Side-chain changes in a minibinder against a Weeksellaceae four-helix bundle protein

The target is a four-helix bundle protein from Weeksellaceae.

Target sequence: MCHDAVCLMIELAKIPVYRVIFRLHIYIDRVVNAYPKKYYHTIGQRIIKTNLAVVETLYSIATSQGKPQQKHFKRMTRKIDQLKLYMRLSFECRLLKVKQMTCIFREITNIEKQLYLWQQSQKLC

Starting minibinder: QERRFRMDLVDFVEAFGRALAQAENDGSLDSESIDKAVDAWSDFADGEAEDGVIELSESDLSALAEALGADEEFAELLEEAIEDQ

In silico complex, binder last:
């Protein structure tokens, strides 16, 4: 059935968390591009870098197994926590509106739930 | 016998986002209802927040749930999301 590397790559594209992560990435990138210059060159650059790292770490999770994969899950948690910190800072600086912040955290919550379930499924023998 | 919550607006916004995600996952709210809820909540938050702080009573949380067309289960989800901060 679908046990070779090609099947795993195809199945990754169908995983709901992949679509949510990509959608959130694009949204945050657009929001940050609209930051005023003084914030764009400071917190904005941190957000852009972290936003990309989330996508890169997702790929690392999907293409690894065992202990290396568990390390990638831990790295993903740290990157998402960093993103949440930057979203909080952006909101306090009035760079995000209430609606934007609400939607971002709704999506992050969905991502965190799906990543947790995925990680637990990979720990079963 | 008024119960009041005083919190940073950012904390409430995060909690509300989490509660919406839970309600969506549970199937108790559909995406159209969530879009309406976000709009209504955004107007409410703009009106109630002062210097980045919001004060809410338990009846305010119930009113938000009712405005969403949700039941007391959503109000409980929202309270739990607030407490998890």
């Amino acid at each position: 059935m679908c046990h070779d590397a090609v099947c795993l790559m195809i199945e990754l594209a169908k995983i709901p968390v992949y679509r949510v992560i990509f959608r959130l990435h694009i949204y945050i990138d657009r929001v940050v591009n609209a930051y005023p210059k003084k914030y764009y060159h400071t917190i904005g650059q941190r957000i852009i870098k972290t936003n990309l790292a989330v996508v890169e770490t997702l790929y690392s999770i999907a293409t690894s197994q065992g202990k290396p994969q568990q390390k990638h899950f831990k790295r993903m948690t740290r990157k998402i926590d960093q993103l949440k910190l930057y979203m909080r800072l952006s909101f306090e600086c009035r760079l995000l509106k209430v609606k934007q912040m609400t939607c971002i955290f709704r999506e992050i919550t969905n991502i965190e739930k799906q990543l947790y379930l995925w990680q637990q499924s990979q720990k079963l023998c | 016998q008024e119960r009041r919550f005083r919190m940073d607006l950012v904390d409430f916004v995060e909690a509300f986002g989490r509660a919406l995600a839970q309600a969506e996952n549970d199937g108790s709210l559909d995406s159209e209802s969530i879009d309406k809820a976000v709009d209504a909540w955004s107007d409410f938050a703009d009106g109630e927040a002062e210097d980045g702080v919001i004060e809410l009573s338990e009846s305010d949380l119930s009113a938000l749930a009712e405005a969403l067309g949700a039941d007391e289960e959503f109000a409980e989800l929202l309270e739990e999301a607030i407490e998890d901060q």

All structures and binding outcomes here come from computed predictions, not from measurements.

The first mutant gives the binder serine in place of Asp11, glycine in place of Val13 and lysine in place of Arg18, all in helix 1. Here is the call: predicted binding is sharply down. In the starting design, Asp11 forms a salt bridge with target Arg88, Val13 rests against target Met101 and Thr102, and Arg18 lies on target Thr109. The mutant cannot be placed reliably on the target. Glycine removes a hydrophobic side chain and tends to loosen helices, a plausible but unproven cause. The starting design remains the incumbent, the best design so far, on which the next mutant is built.

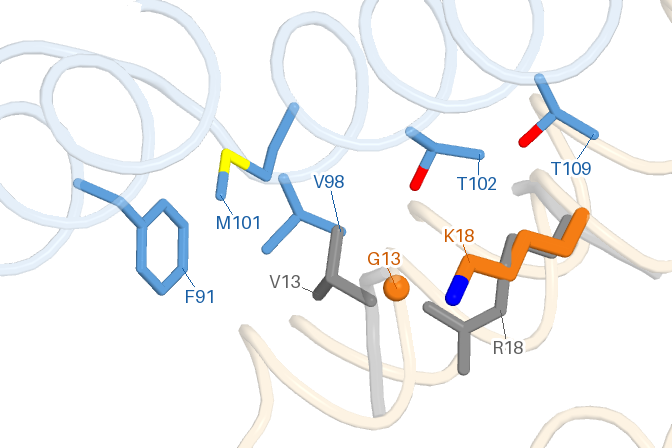
Glycine in place of Val13 and lysine in place of Arg18, with old side chains gray, new ones orange, and target residues including Met101, Thr102 and Thr109 blue. Each close-up shows one of several predicted models, with close polar atoms joined by dashes; the text goes by what most predictions agree on, which may be fewer bonds.

Against the incumbent, a mutant with histidine in place of Gly17, valine in place of Trp41 and tryptophan in place of Ser42 is predicted to lose heavily on binding. The binder's Trp41 covers target Val98 and Thr102 and hydrogen-bonds to the latter, while Gly17 and Ser42 sit close to the target surface. No dependable bound structure emerges. Shrinking a large contact residue while enlarging two small ones may spoil the fit.

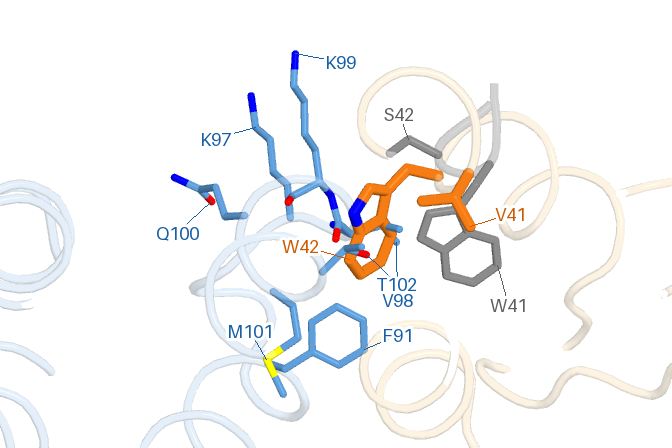
Tryptophan in place of Ser42 and valine in place of Trp41, overlaid on the incumbent's pose near target Val98, Lys99 and Thr102.

The computed outcome of glutamate in place of Asp11 and lysine in place of Glu24 is a large loss of binding. The original acids pair with target Arg88 and Arg106 respectively, and the mutant's position is uncertain. The first change preserves charge, so suspicion falls on the second, which would put a positive group beside an arginine.

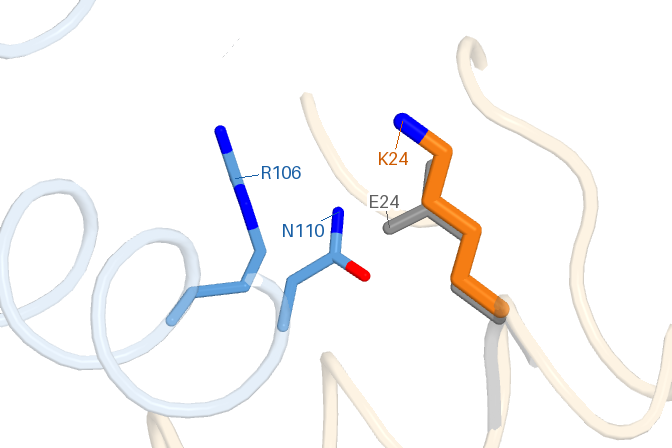
Lysine in place of Glu24, with target Arg106 and Asn110.

With leucine in place of both Arg6 and Val10, modelled binding holds. Binder position 6 makes no lasting contact either way, and Leu10 meets target Arg88, Phe91 and Glu92 just as valine does. The bridge from binder Asp11 to target Arg88 disappears, which suggests that it is dispensable. A tie leaves the incumbent in place.

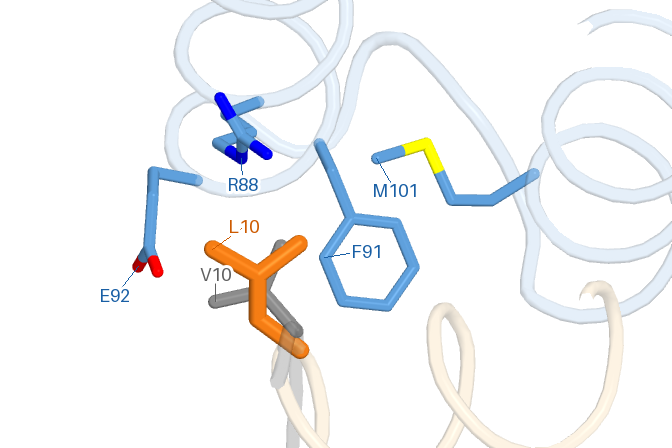
Leucine in place of Val10, with target Arg88, Phe91 and Glu92.

Applied to this binder, tyrosine in place of Phe16, lysine in place of Asn25 and valine in place of Ile34 are predicted to be detrimental. Tyr16 sits more fully against target Thr102, and Val34 still reaches target Arg106. Lys25, however, gives up asparagine's hydrogen bond to target Asn110 and only grazes target Lys113 and Leu117. That may be the cost, despite a new hydrogen bond between binder Gln22 and target Lys113.

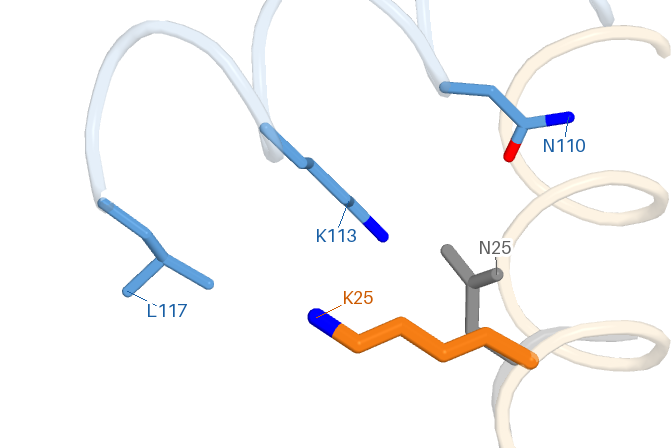
Lysine in place of Asn25, with target Asn110, Lys113 and Leu117.

Following a switch to alanine in place of Gly17, lysine in place of Arg18 and phenylalanine in place of Gln22, the complex shows improved predicted binding. Alanine's methyl group settles against target Thr102, Phe105 and Arg106, which glycine scarcely reaches, whereas Lys18 and Phe22 only brush target Thr109. Binder Phe16 and Val38 also close on target Thr102, though binder Ala21 leaves target Arg106. Alanine may fill a small gap and steady the helix, but its effect is not isolated. This mutant becomes the incumbent.

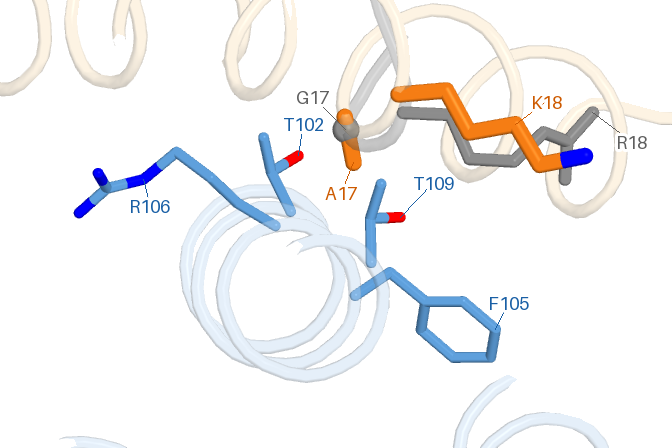
Alanine in place of Gly17 and lysine in place of Arg18, with target Thr102, Phe105, Arg106 and Thr109.

Here is the call for glycine in place of Ala17, tyrosine in place of Trp41 and alanine in place of Glu76: predicted binding is flat. Tyr41 reproduces tryptophan's contacts with target Val98 and Thr102, hydrogen bond included, and position 76 has no persistent target contact. Gly17 surrenders alanine's close fit, while other contacts are both gained and lost. Either alanine matters less than it seems or these shifts compensate. The incumbent stays.

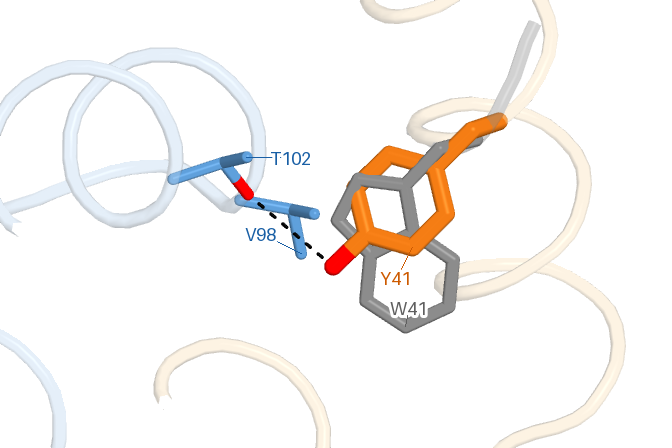
Tyrosine in place of Trp41, with target Val98 and Thr102.

Against the incumbent, glycine in place of Ala17 together with serine in place of Ala21 is expected to lose on binding. Ser21 keeps target Thr109, reaches target Arg106 and hydrogen-bonds to target Asn110, while Gly17 again makes only faint contact. A new hydrogen bond need not pay, since the hydroxyl must give up water to form it. Both replacements also favor helices less than alanine does, which may contribute.

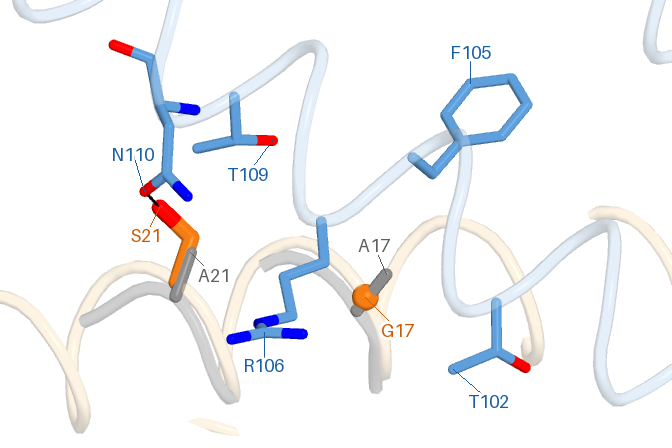
Serine in place of Ala21 and glycine in place of Ala17, with target Thr102, Arg106, Thr109 and Asn110.

The outcome of isoleucine in place of both Val13 and Val38, with alanine in place of Ser42, is a predicted gain in binding. Each isoleucine keeps valine's contacts and extends them, Ile13 to target Phe91 and Val98, and Ile38 to target Cys103. Ala42 stays against target Val98 and Lys99 without serine's hydrogen bond to the Lys99 backbone. Slightly larger hydrophobic groups probably fill this largely nonpolar patch better. All three changes carry forward.

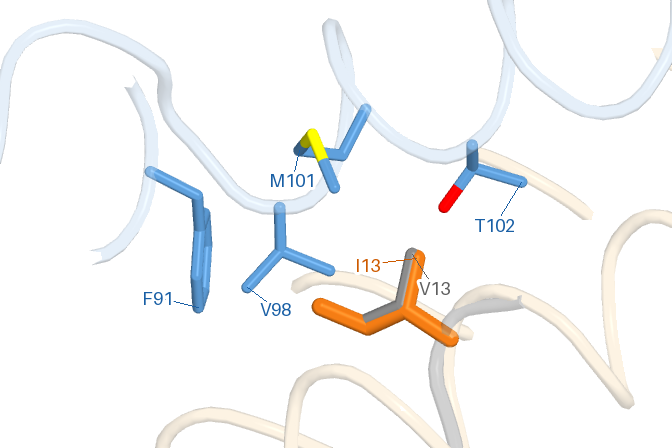
Isoleucine in place of Val13, with target Phe91, Val98, Met101 and Thr102.

With threonine in place of Ala17, aspartate in place of Glu24 and asparagine in place of Trp41, computed binding worsens greatly. Asp24 still pairs with target Arg106, but Thr17 loses target Thr102 and Phe105, and Asn41 makes no sustained contact. Binder Ala21 and Asn25 also let go of target Thr109 and Asn110. The missing aromatic ring is a likely cause, and branched threonine may fit poorly where alanine sat.

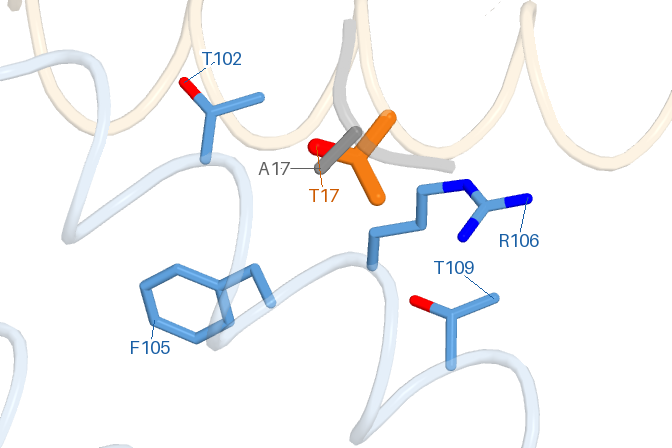
Threonine in place of Ala17, with target Thr102, Phe105 and Arg106.

Serine in place of both Glu14 and Leu20, with alanine in place of Ile38, is predicted to be highly detrimental to binding. Ser14 keeps target Phe105 but cannot form the salt bridge to target Arg88. Ser20 only skims target Arg106, and Ala38 retains just a trace of contact with target Thr102. Binder Ala17 and Trp41 come away from that threonine too. The smaller side chains seem to hollow out the interface, beyond what a new bridge from binder Asp35 to target Arg106 can repair.

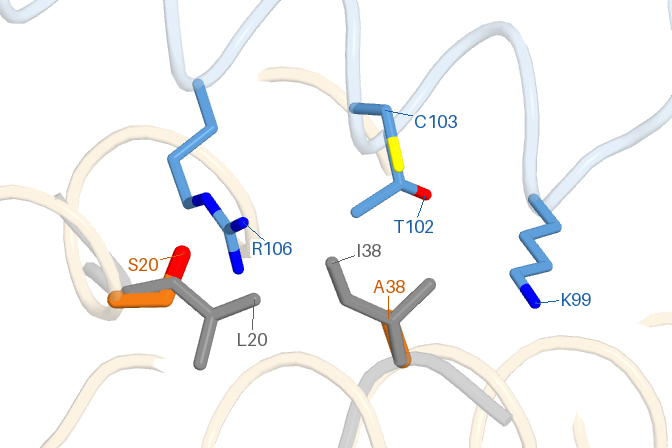
Alanine in place of Ile38 and serine in place of Leu20, with target Lys99, Thr102, Cys103 and Arg106.

With glutamine in place of Leu9 and aspartate in place of Ala17, the modelled complex shows severely impaired binding. In the incumbent, Leu9 leans on target Phe91 and Ala17 nestles against target Thr102, Phe105 and Arg106. The mutant has no trustworthy bound arrangement. Both changes make nonpolar contacts polar, and burying aspartate's charge could be especially costly.

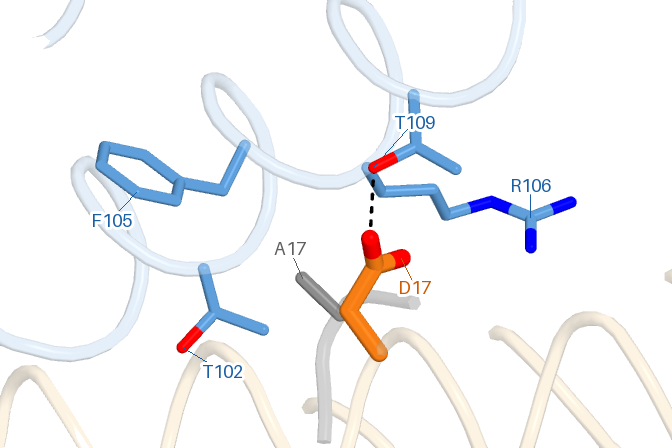
Aspartate in place of Ala17, with target Thr102, Phe105 and Arg106.

Here is the call for asparagine in place of Lys18, aspartate in place of Glu24 and glutamate in place of Ile34: predicted binding is down. Glu34 now forms a salt bridge with target Arg106, while the shorter Asp24 disengages and binder Asn25 loses its hydrogen bond to target Asn110. New hydrogen bonds join Asn18 to target Thr109 and the binder's Ala21 backbone to target Lys113. The rearranged polar network appears to be worth less than the original.

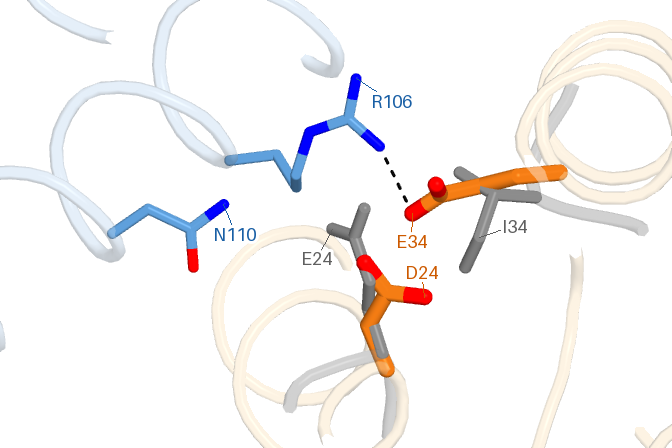
Glutamate in place of Ile34 and aspartate in place of Glu24, with target Arg106 and Asn110.

Against the incumbent, leucine in place of Ala21, tyrosine in place of Ile38 and serine in place of Trp41 are predicted to lose badly on binding. The original residues cover target Thr109 and the patch around target Thr102, and the mutant finds no convincing placement. Crowding at binder positions 21 and 38, a cavity at 41, or both could be responsible.

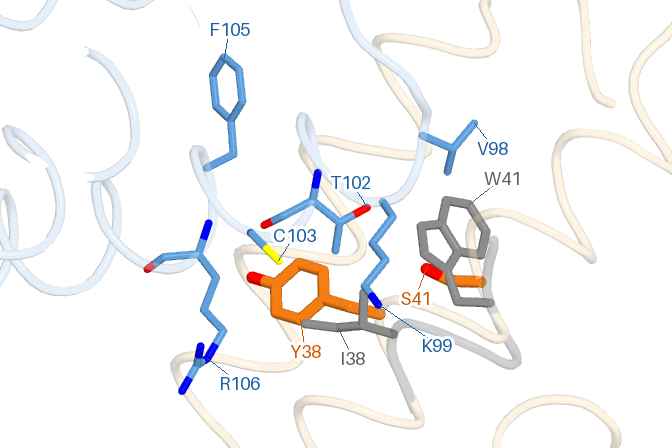
Tyrosine in place of Ile38 and serine in place of Trp41, overlaid on the incumbent's pose near target Val98, Lys99, Thr102 and Cys103.

The computed outcome of arginine in place of Met7 and glutamate in place of Asp46 is a gain in binding. Glutamate, longer by one methylene group, lies against target Val98, which aspartate hardly reaches. That extra reach may help. Binder position 7 makes no regular contact before or after, so contacts cannot explain any part it plays. Both changes enter the incumbent.

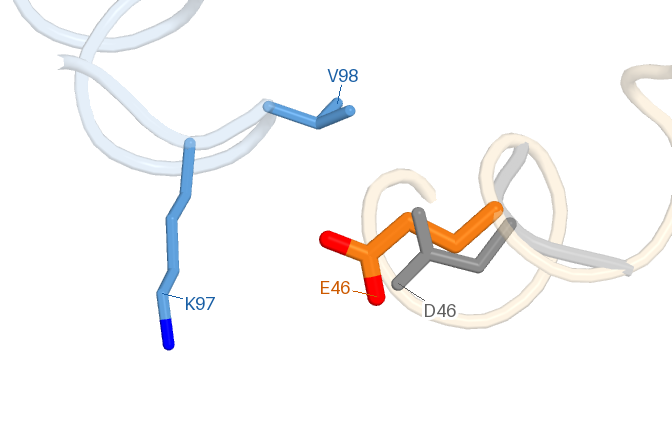
Glutamate in place of Asp46, with target Lys97 and Val98.

With asparagine in place of Phe16 and glutamine in place of Ala21, predicted binding worsens drastically. The incumbent sets Phe16 against target Thr102 and Ala21 against target Thr109, but the mutant's contacts cannot be assigned with confidence. Removing the ring may undermine the hydrophobic center, and glutamine may be too long for alanine's space.

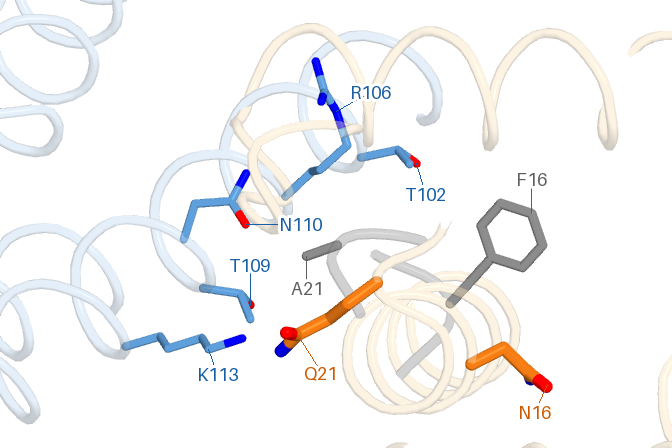
Glutamine in place of Ala21 and asparagine in place of Phe16, overlaid on the incumbent's pose near target Thr102, Arg106 and Thr109.

Applied to the incumbent, serine in place of Ala21, valine in place of Ile34 and isoleucine in place of Ala49 are predicted to be detrimental to binding. Ser21 again hydrogen-bonds to target Asn110, Val34 stays on target Arg106, and loop position 49 does not engage the target. With further contacts gained elsewhere, the structure does not explain the loss. Ser21 and Val34 have each appeared in an earlier losing mutant, though never alone.

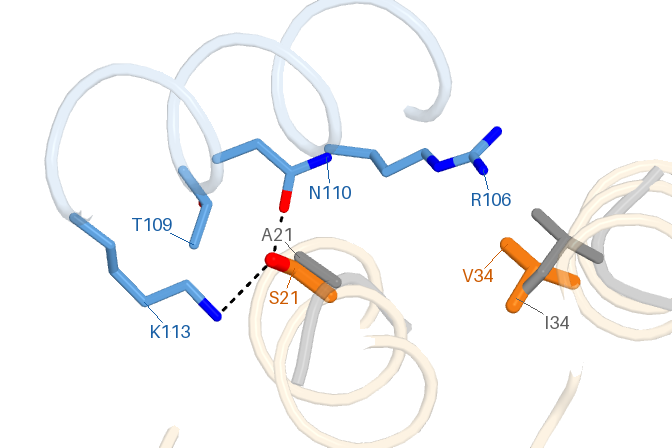
Serine in place of Ala21 and valine in place of Ile34, with target Arg106, Thr109 and Asn110.

Following a change to leucine in place of Phe22, methionine in place of Glu24 and phenylalanine in place of Asp39, the complex shows greatly impaired predicted binding. Phe22 is marginal to the interface, but Glu24 and Asp39 form salt bridges with target Arg106 and Lys99. No well-defined complex results, plausibly because neutral side chains leave those positive charges without their partners.

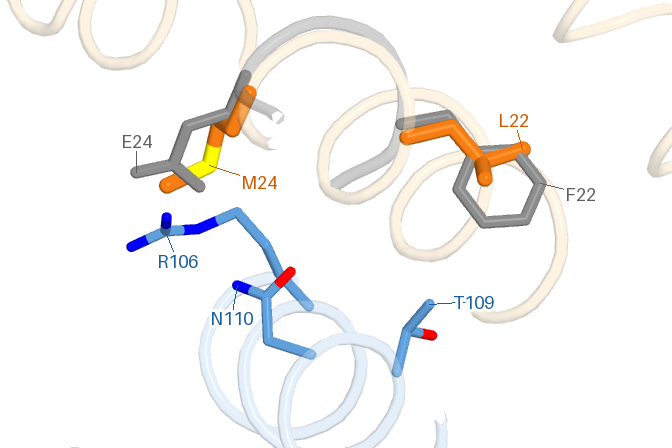
Methionine in place of Glu24 and leucine in place of Phe22, overlaid on the incumbent's pose near target Arg106, Thr109 and Asn110.

Here is the call for leucine in place of Arg6, tyrosine in place of Trp41 and glutamate in place of Asp60: predicted binding is far down. Tyr41 keeps the contacts with target Val98 and Thr102, including the hydrogen bond, and the other two positions have no stable target contact. The contacts leave this result unexplained. Leu6 and Tyr41 each appear in an earlier tie, so tolerance in one setting need not transfer to another.

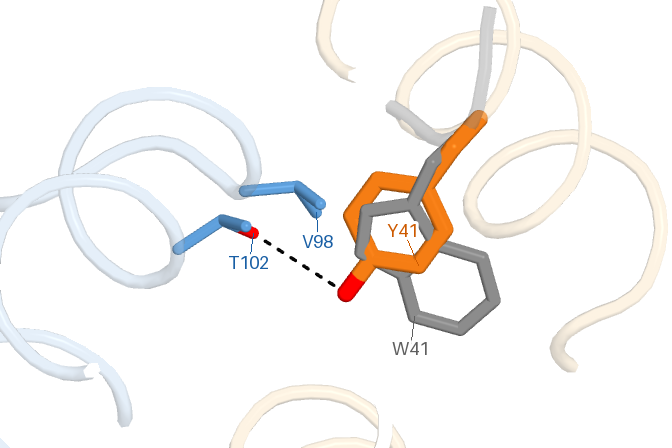
Tyrosine in place of Trp41, beside target Val98 and Thr102.

The best design overall is the incumbent carrying Arg7, Ile13, Ala17, Lys18, Phe22, Ile38, Ala42 and Glu46. It is predicted to bind far better than the starting design, and its interface is modelled with confidence.

Final sequence: QERRFRRDLVDFIEAFAKALAFAENDGSLDSESIDKAIDAWADFAEGEAEDGVIELSESDLSALAEALGADEEFAELLEEAIEDQ

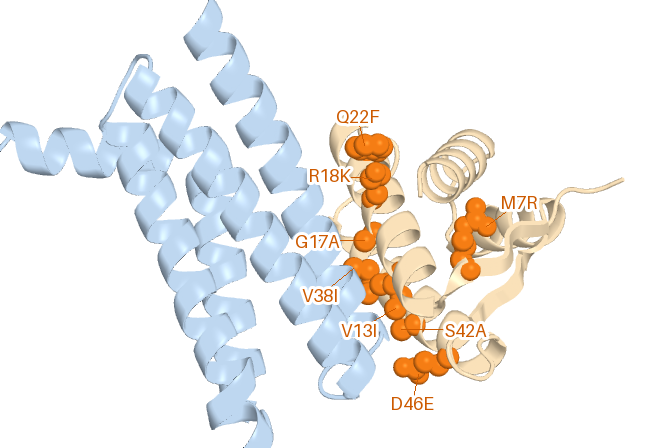
The whole final complex, with the target pale blue, the binder pale orange and side chains that differ from the start as orange spheres.

For this target, the predictions favor a close-fitting hydrophobic face, built from binder helices 1 and 2, over target Phe91, Val98, Met101, Thr102 and Phe105. The binder supplies aliphatic side chains at 9 and 10, isoleucines at 13 and 38, and aromatic rings at 16 and 41, with tryptophan the safer choice at 41. Alanine suits binder positions 17, 21 and 42, where the surfaces come close, while Ile34 lies along target Arg106 and Glu46 reaches target Val98.

Around this center, the predictions favor binder acids at 14, 24 and 39, facing target Arg88, Arg106 and Lys99 respectively, and binder Asn25 hydrogen-bonded to target Asn110. They argue against removing or reversing those charges, putting small or polar residues in place of the large hydrophobic ones, and adding bulk or polarity at binder positions 17 and 21. Extra hydrogen bonds are no guarantee of better predicted binding. Because every mutant combines changes, each of these single-position preferences remains an inference.